# Ranking minibinder variants against a DUF177 protein

The target is a DUF177 domain-containing protein from Desulfovibrionales.

Target sequence: MVEHWIGLTNLPAHGREFSFDDQDIWREFWKEFQYDMDIVTPFAAKLNIVPQQDGYLIQGHLGGTVKTVCHRCLEEAEVVIDHDFDAYEAHEDVDLLEDEPSHLRNVDTGWELDVAGLLWEEFLLALPEKILCADTCLGLCPQCGKNRNLESCACDNPGSQSPLARALQGLKIKTN

Starting binder sequence: DDYVRIEIGYLRLVDKNGNEMRMPAPVKFDKDGNPIYPEIVLSFLRKKGYFITELRTRKRRRQ

Modelled complex:
């Protein structure tokens, strides 16, 4: 599991800003969880981490652009990530997670936050439900599999003549 | 799809041969509490022949 721990010791009451621009964590996450994505615009995150009585408030922004596969036509699609978020990491959550890593840990030097794990969750929340090359994507022809954005095929229009329909056009059907 | 909340879901996946893996994903929930899985998950399940056998969520806390 990809991790990046930062120390939270002696944070001022109004918080401290952290910047995070490691690009390899994204490639490692995508490989581990089999997301077919590549970076187009490098990712950048800024986090303001504010100490609270029972934990930490994380106020942040995640920006970057990835390319992946269009869901309809299988060509390249770009996803722009421009995501503001608020998260809260409570001290008590460390003991409540059974099989999943907590984003907080308490070590000899104090509390630490796993920024990589946090940012991965925010990336997931920022993804669109459907990833398309364009809103107007026509997709693949269900008959022949051609990409209708790039070329036409005989199956191009609603009601286009299939070989069977063309054969039937010239026949008179007789009932006995 | 209508939904009332979104959470990070930690999915346990199993194929027909009993091979297991975990996949974190954003999971939406409708008003009845039923999960709605994103297309990137559903596409993976079909492509690789996996089934979801467990869903754990990590709620985003609000102060």
């Amino acid at each position: 599991m990809v991790e990046h721990w930062i120390g939270l010791t002696n944070l001022p009451a109004h918080g401290r800003e952290f910047s995070f621009d490691d690009q390899d964590i994204w490639r490692e996450f995508w490989k581990e969880f089999q997301y077919d994505m590549d970076i187009v615009t490098p990712f950048a995150a800024k986090l303001n981490i504010v100490p609270q009585q029972d934990g930490y408030l994380i106020q942040g922004h995640l920006g970057g652009t990835v390319k992946t596969v269009c869901h309809r036509c299988l060509e390249e699609a770009e996803v722009v990530i421009d995501h503001d978020f608020d998260a809260y990491e409570a001290h008590e959550d460390v003991d409540l997670l059974e099989d999943e890593p907590s984003h907080l840990r308490n070590v000899d030097t104090g509390w630490e936050l796993d920024v990589a794990g946090l940012l991965w969750e925010e990336f997931l929340l920022a993804l669109p439900e459907k990833i398309l090359c364009a809103d107007t994507c026509l997709g693949l022809c269900p008959q022949c599999g051609k990409n209708r954005n790039l070329e036409s095929c005989a199956c191009d229009n609603p009601g286009s003549q299939s070989p069977l329909a063309r054969a039937l056009q010239g026949l008179k059907i007789k009932t006995n | 799809d209508d939904y009332v909340r979104i959470e990070i879901g930690y999915l346990r996946l199993v194929d027909k041969n009993g091979n297991e893996m975990r996949m974190p994903a954003p999971v939406k929930f409708d008003k009845d509490g039923n999960p709605i899985y994103p297309e990137i998950v559903l596409s993976f399940l079909r492509k690789k022949g996996y089934f979801i056998t467990e869903l754990r969520t990590r709620k985003r806390r609000r102060q």

All structures and binding outcomes here are computed predictions, not measurements.

## 1. F44A

How does F44A, in the binder's helix, change predicted binding?

Prediction: It erodes binding. F44 rests against target Q34, while the alanine variant has no reliably modelled pose. Removing the ring probably takes away useful packing surface. The start remains the running best.

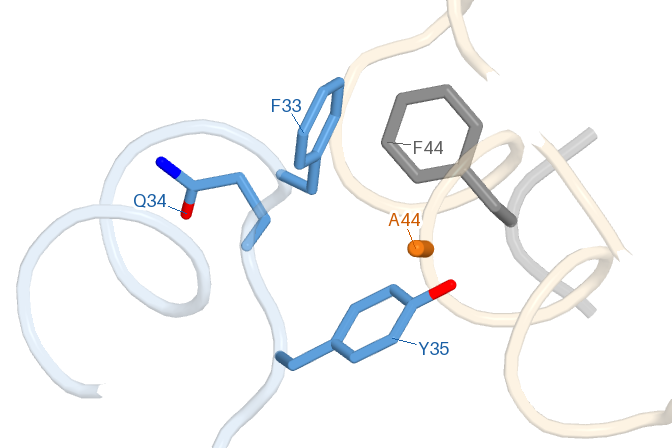
F44A near target F33, Q34 and Y35, with the old side chain gray, the new one orange and target residues blue. In every panel, a dashed line is a polar contact in that particular model; the description keeps to bonds found in a majority of the models.

## 2. R56M

Does R56M, in the binder's fourth strand, improve predicted binding?

Prediction: No; binding is about the same. R56 forms a salt bridge with target D99, whereas neutral methionine only grazes target E100. That charge pair appears dispensable, and the mutation is not kept.

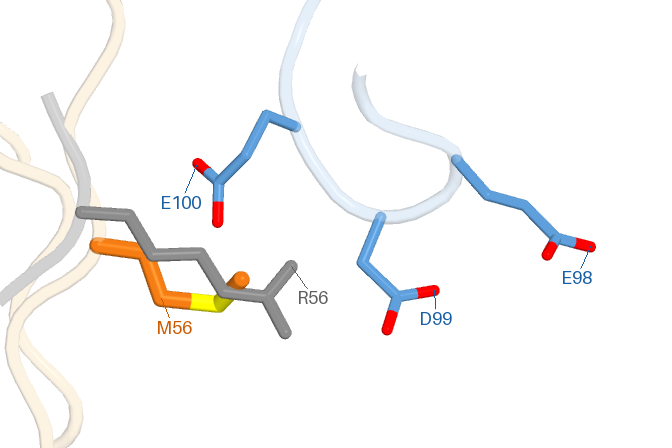
R56M beside target E98, D99 and E100.

## 3. P24F

What consequence does P24F, in the binder's second strand, have for modelled binding?

Prediction: Binding becomes much weaker. P24 lies against target F33, but the variant cannot be placed on the target with confidence. A rigid aromatic ring may be hard to accommodate here. Proline stays.

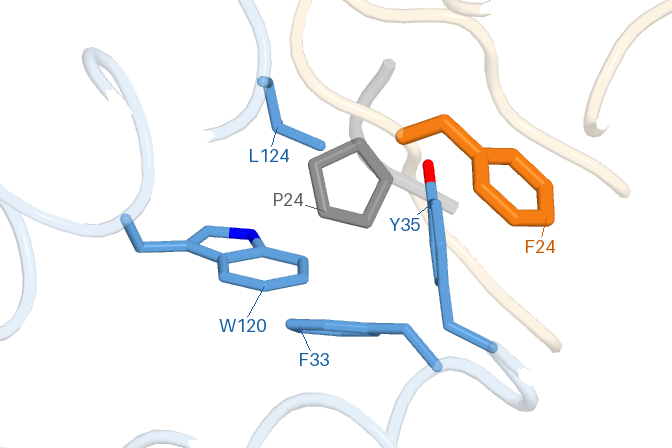
P24F laid onto the earlier design's pose, with target F33, Y35, W120 and L124.

## 4. P26A

In which direction does P26A, also in the second strand, shift predicted affinity?

Prediction: Upward, by a large margin. Proline touches target L124; alanine reaches both L124 and L125. Binder P24 also gains contacts with target F29 and L124, and binder E39 forms a backbone hydrogen bond with target E129. Replacing the proline ring with a methyl group plausibly lets the strand settle against this hydrophobic patch. This variant becomes the running best.

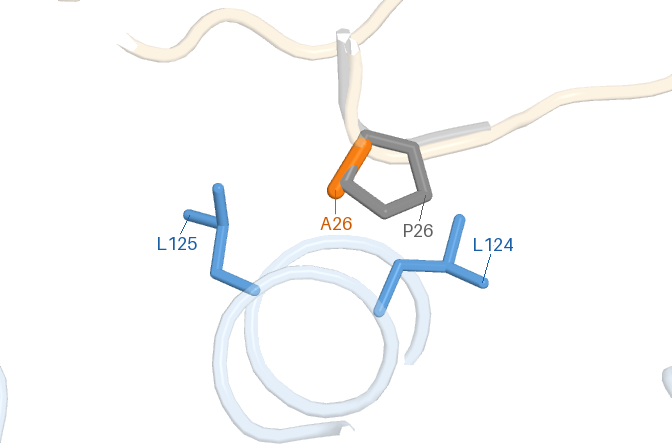
P26A beside target L124 and L125.

## 5. A26D

Could A26D, at the same position, cost the binder some of its predicted grip?

Prediction: Yes, the grip loosens greatly. Alanine's fit against target L124 and L125 gives way to a complex with no dependable pose. The likely cause is the cost of burying a negative charge against leucines. Alanine stays.

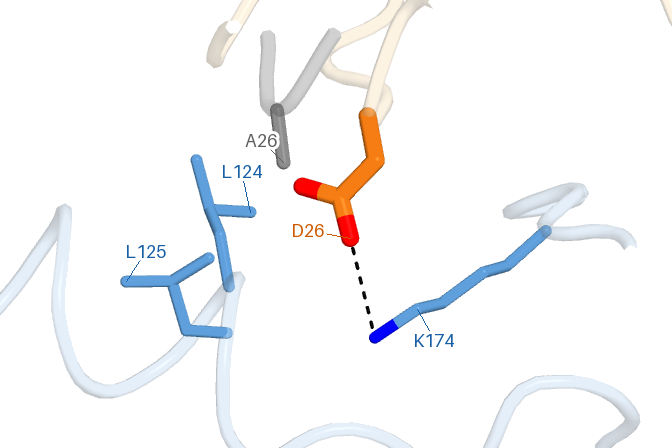
A26D with target L124, L125 and K174.

## 6. F44M

Is the helix variant F44M expected to keep, gain or lose binding?

Prediction: It is likely to lose binding. Methionine only brushes target Q34, where the ring sits snugly. Binder M21 and M23 gain contacts with target F33 and Y35, respectively, but binder P24 loses target F29. Hydrophobic character alone seems insufficient, and F44 stays.

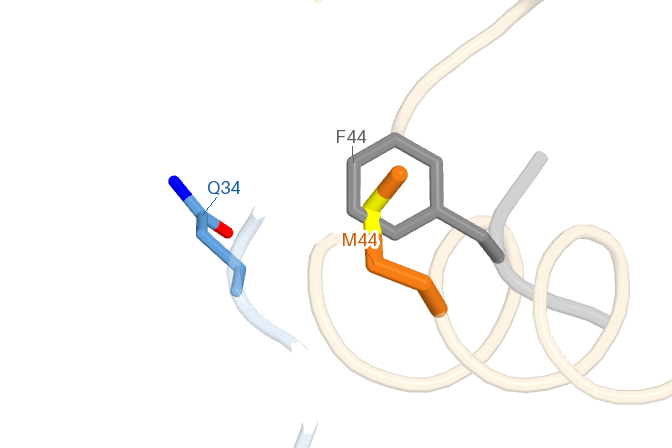
F44M beside target Q34.

## 7. I6F

How does I6F, in the binder's first strand, alter computed binding?

Prediction: It erodes binding. Isoleucine nestles against target L125, which the larger phenylalanine hardly reaches. Binder D1 no longer sits near the like charge of target E129, but any relief apparently fails to offset the poorer fit. I6 is retained.

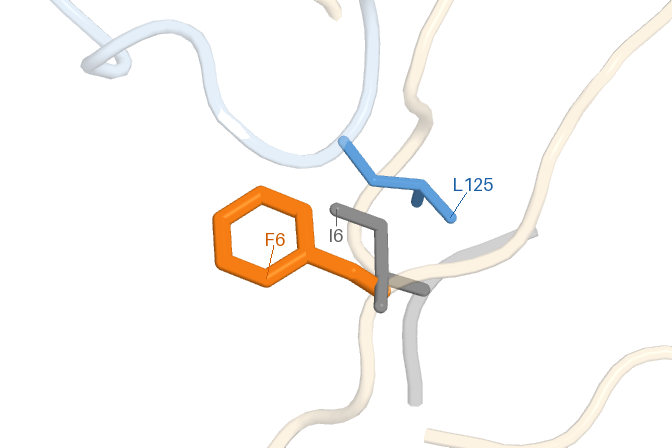
I6F beside target L125.

## 8. P24Q

Does the second-strand variant P24Q represent an improvement in predicted binding?

Prediction: Yes, an improvement. Glutamine gives up proline's packing with target F29 and L124, keeps the F33 contact and the backbone hydrogen bond to Y35, and adds a hydrogen bond to W120. Binder R58 also gains one to target H103. A flexible amide may suit this aromatic patch because tryptophan offers a polar partner. P24Q joins P26A in the running best.

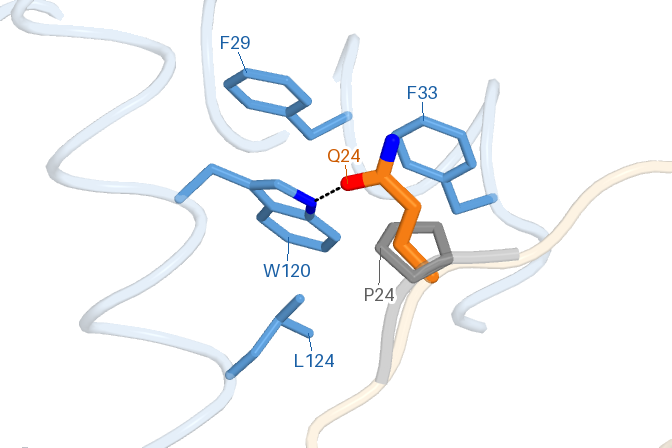
P24Q among target F29, F33, W120 and L124.

## 9. I8H

What does I8H, in the first strand, do to modelled binding?

Prediction: Binding becomes much weaker. Isoleucine spans target E121, L124 and L125; histidine retains only E121. Binder A26 also loses target L124, and binder R58 trades its bond to target H103 for contact with P101. A flat, polar ring probably covers the leucines poorly. I8 stays.

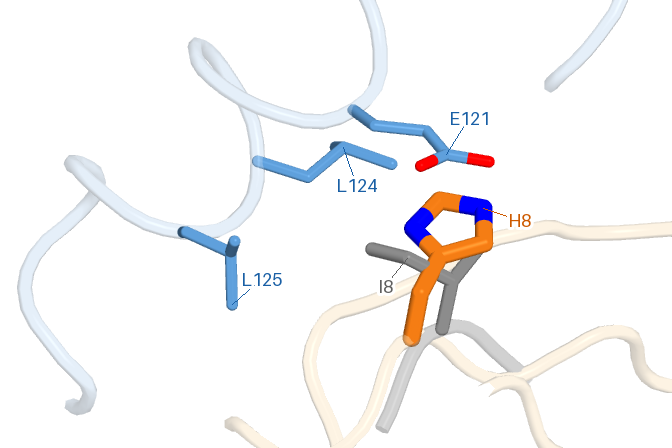
I8H with target E121, L124 and L125.

## 10. R61W

Which way does R61W, in the binder's C-terminal loop, move predicted affinity?

Prediction: Neither way; affinity is likely about unchanged. Arginine lies against target Y88 and forms salt bridges with E92 and D93, while tryptophan finds no lasting partner. Binder R60 also loses contact with target E122 and L125. The contacts do not explain why these losses cost so little. The running best stands.

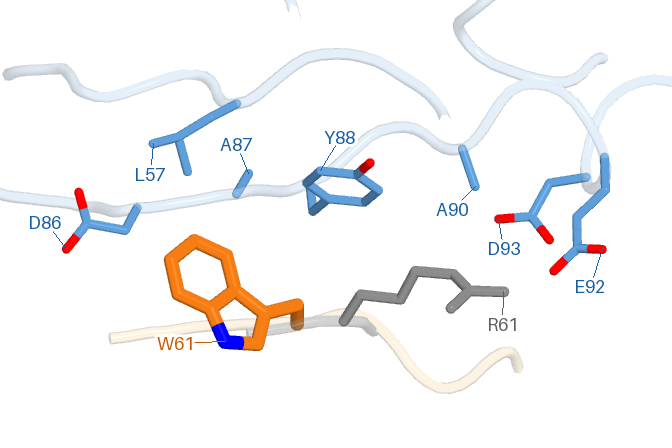
R61W near target Y88, A90, E92 and D93.

## 11. E39Y

Could E39Y, in the helix, cost the binder any of its modelled grip?

Prediction: No, the grip stays much as before. Tyrosine loses glutamate's hydrogen bond to target H71 but preserves the packing against H71 and K130 and the backbone bond with E129. These shared contacts may matter more than the charge. The mutation is not carried forward.

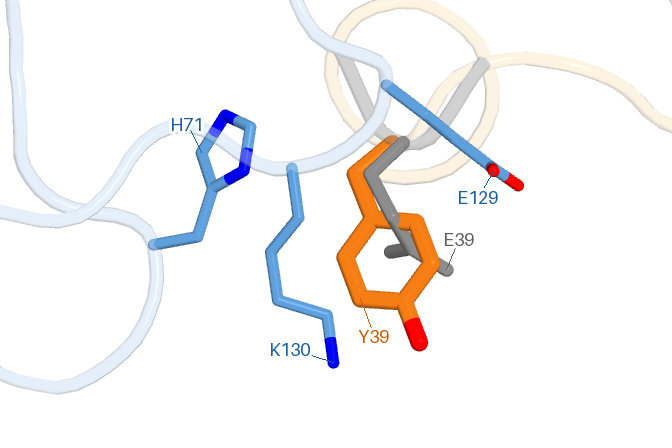
E39Y with target H71, E129 and K130.

## 12. F44P

Should we expect the helix variant F44P to keep, gain or lose binding?

Prediction: It is likely to lose binding. The contact with target Q34 disappears, and binder A26, E39 and R56 lose packing against target L124, K130 and D99, respectively. Proline lacks the aromatic surface and may also distort the helix. F44 remains.

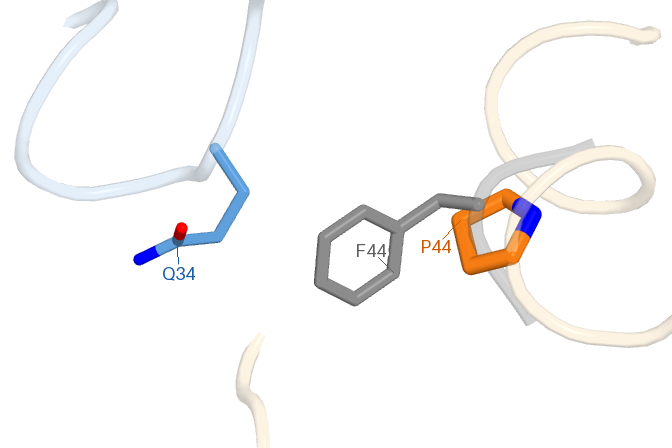
F44P beside target Q34.

## 13. R62Y

How does R62Y, in the C-terminal loop, affect predicted binding?

Prediction: It leaves binding about as is. Arginine skims target D86 and Y88, whereas tyrosine lies against D86 and A87. Extra packing so near the chain's end seems to add little, and the running best is unchanged.

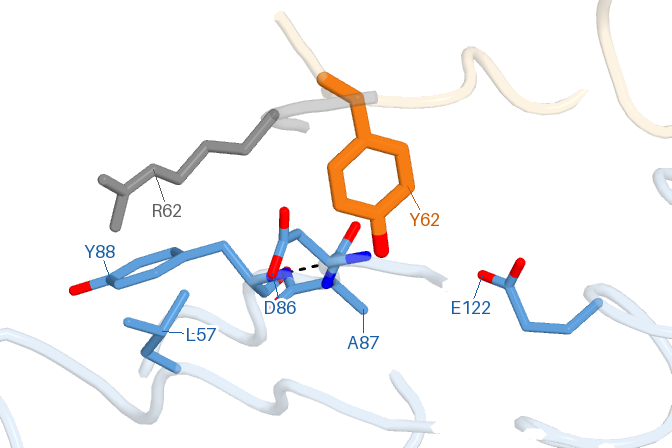
R62Y near target D86, A87 and Y88.

## 14. K28R

Is K28R, in the second strand, an improvement in computed binding?

Prediction: Yes, binding improves. Lysine forms a salt bridge with target E129; arginine instead lies along E129 and hydrogen-bonds to the backbone of target L127. Binder D1 gains a backbone hydrogen bond to target E129, while binder R56 loses packing against target D99. Arginine's broad guanidinium group may reach a backbone carbonyl that lysine misses. K28R joins P24Q and P26A in the running best.

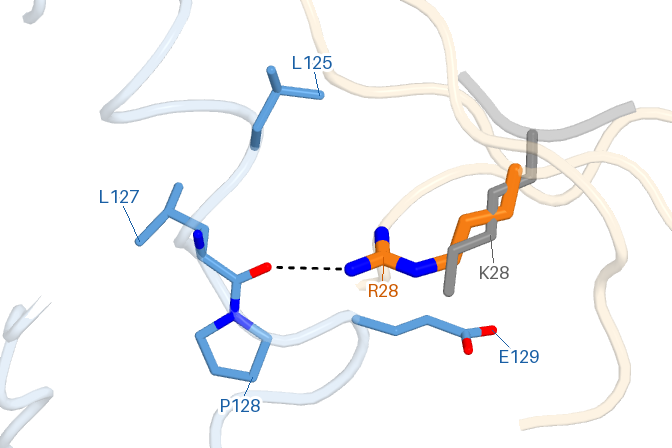
K28R with target L125, L127, P128 and E129.

## 15. A26M

What consequence does the second-strand mutation A26M have for predicted binding?

Prediction: Binding becomes weaker. Methionine touches target L124 and L125 as alanine does, but binder I6 loses target L125, binder I8 loses target L124, and binder D1 loses its bond to target E129. The longer side chain probably props the surfaces apart. A26 stays.

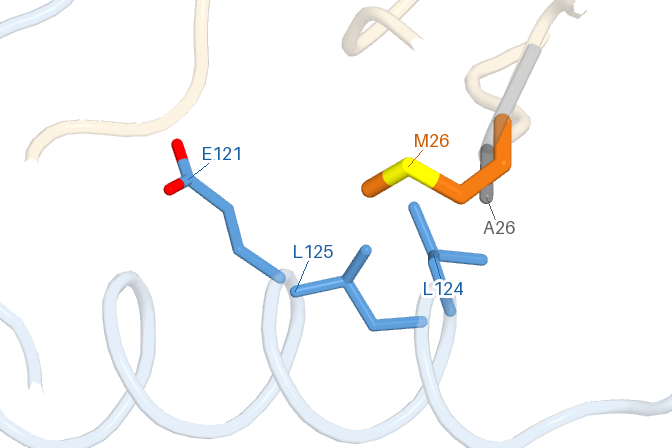
A26M with target E121, L124 and L125.

## 16. Q24F

In which direction does Q24F, in the same strand, shift modelled affinity?

Prediction: Downward; affinity likely drops. Phenylalanine contacts target M1, F33 and W120 and keeps the backbone bond to Y35, but cannot make glutamine's hydrogen bond to W120. Binder E39 also loses its hydrogen bond to target H71, and binder R56 its packing against target E100. As with P24F, aromatic bulk seems a poor fit. Q24 is retained.

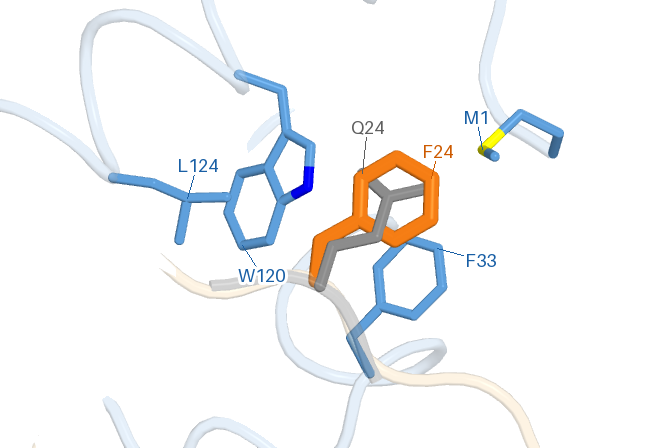
Q24F among target M1, F33, W120 and L124.

## 17. R62Q

Could R62Q, in the C-terminal loop, cost the binder some predicted grip?

Prediction: No, the grip is about the same. Arginine grazes target D86 and L125, and glutamine only D86. Binder R56 loses packing against target E100 with little apparent effect. Position 62 looks peripheral, and the mutation is not kept.

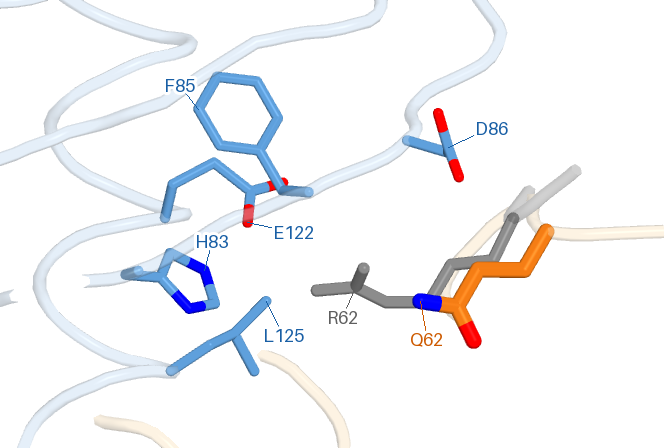
R62Q near target D86, E122 and L125.

## What this target wants from a binder

The best design overall carries P24Q, P26A and K28R, and is predicted to bind far better than the start.

Final binder sequence: DDYVRIEIGYLRLVDKNGNEMRMQAAVRFDKDGNPIYPEIVLSFLRKKGYFITELRTRKRRRQ

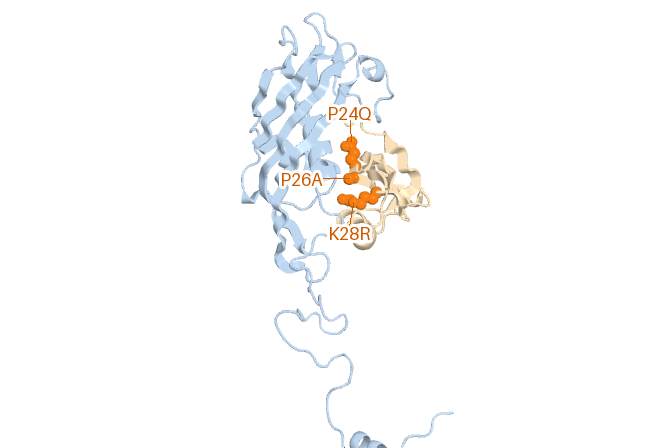
The final complex, with the target pale blue, the binder pale orange and side chains that differ from the start as orange spheres.

The predictions favor a close hydrophobic fit over target L124 and L125, supplied by isoleucines at binder positions 6 and 8 and a small alanine at 26. Around that patch, they favor glutamine at 24 to hydrogen-bond with target W120, arginine at 28 to reach the backbone of target L127, and phenylalanine at 44 against target Q34.

On the binder, they disfavor proline, negative charge or a long side chain at 26, phenylalanine at 6 or 24, histidine at 8, and alanine, methionine or proline at 44. The mutations tried at 39, 56, 61 and 62 leave predicted binding about level, even where salt bridges vanish, which suggests that shape and well-placed hydrogen bonds near the leucine patch count for more than outlying charge pairs.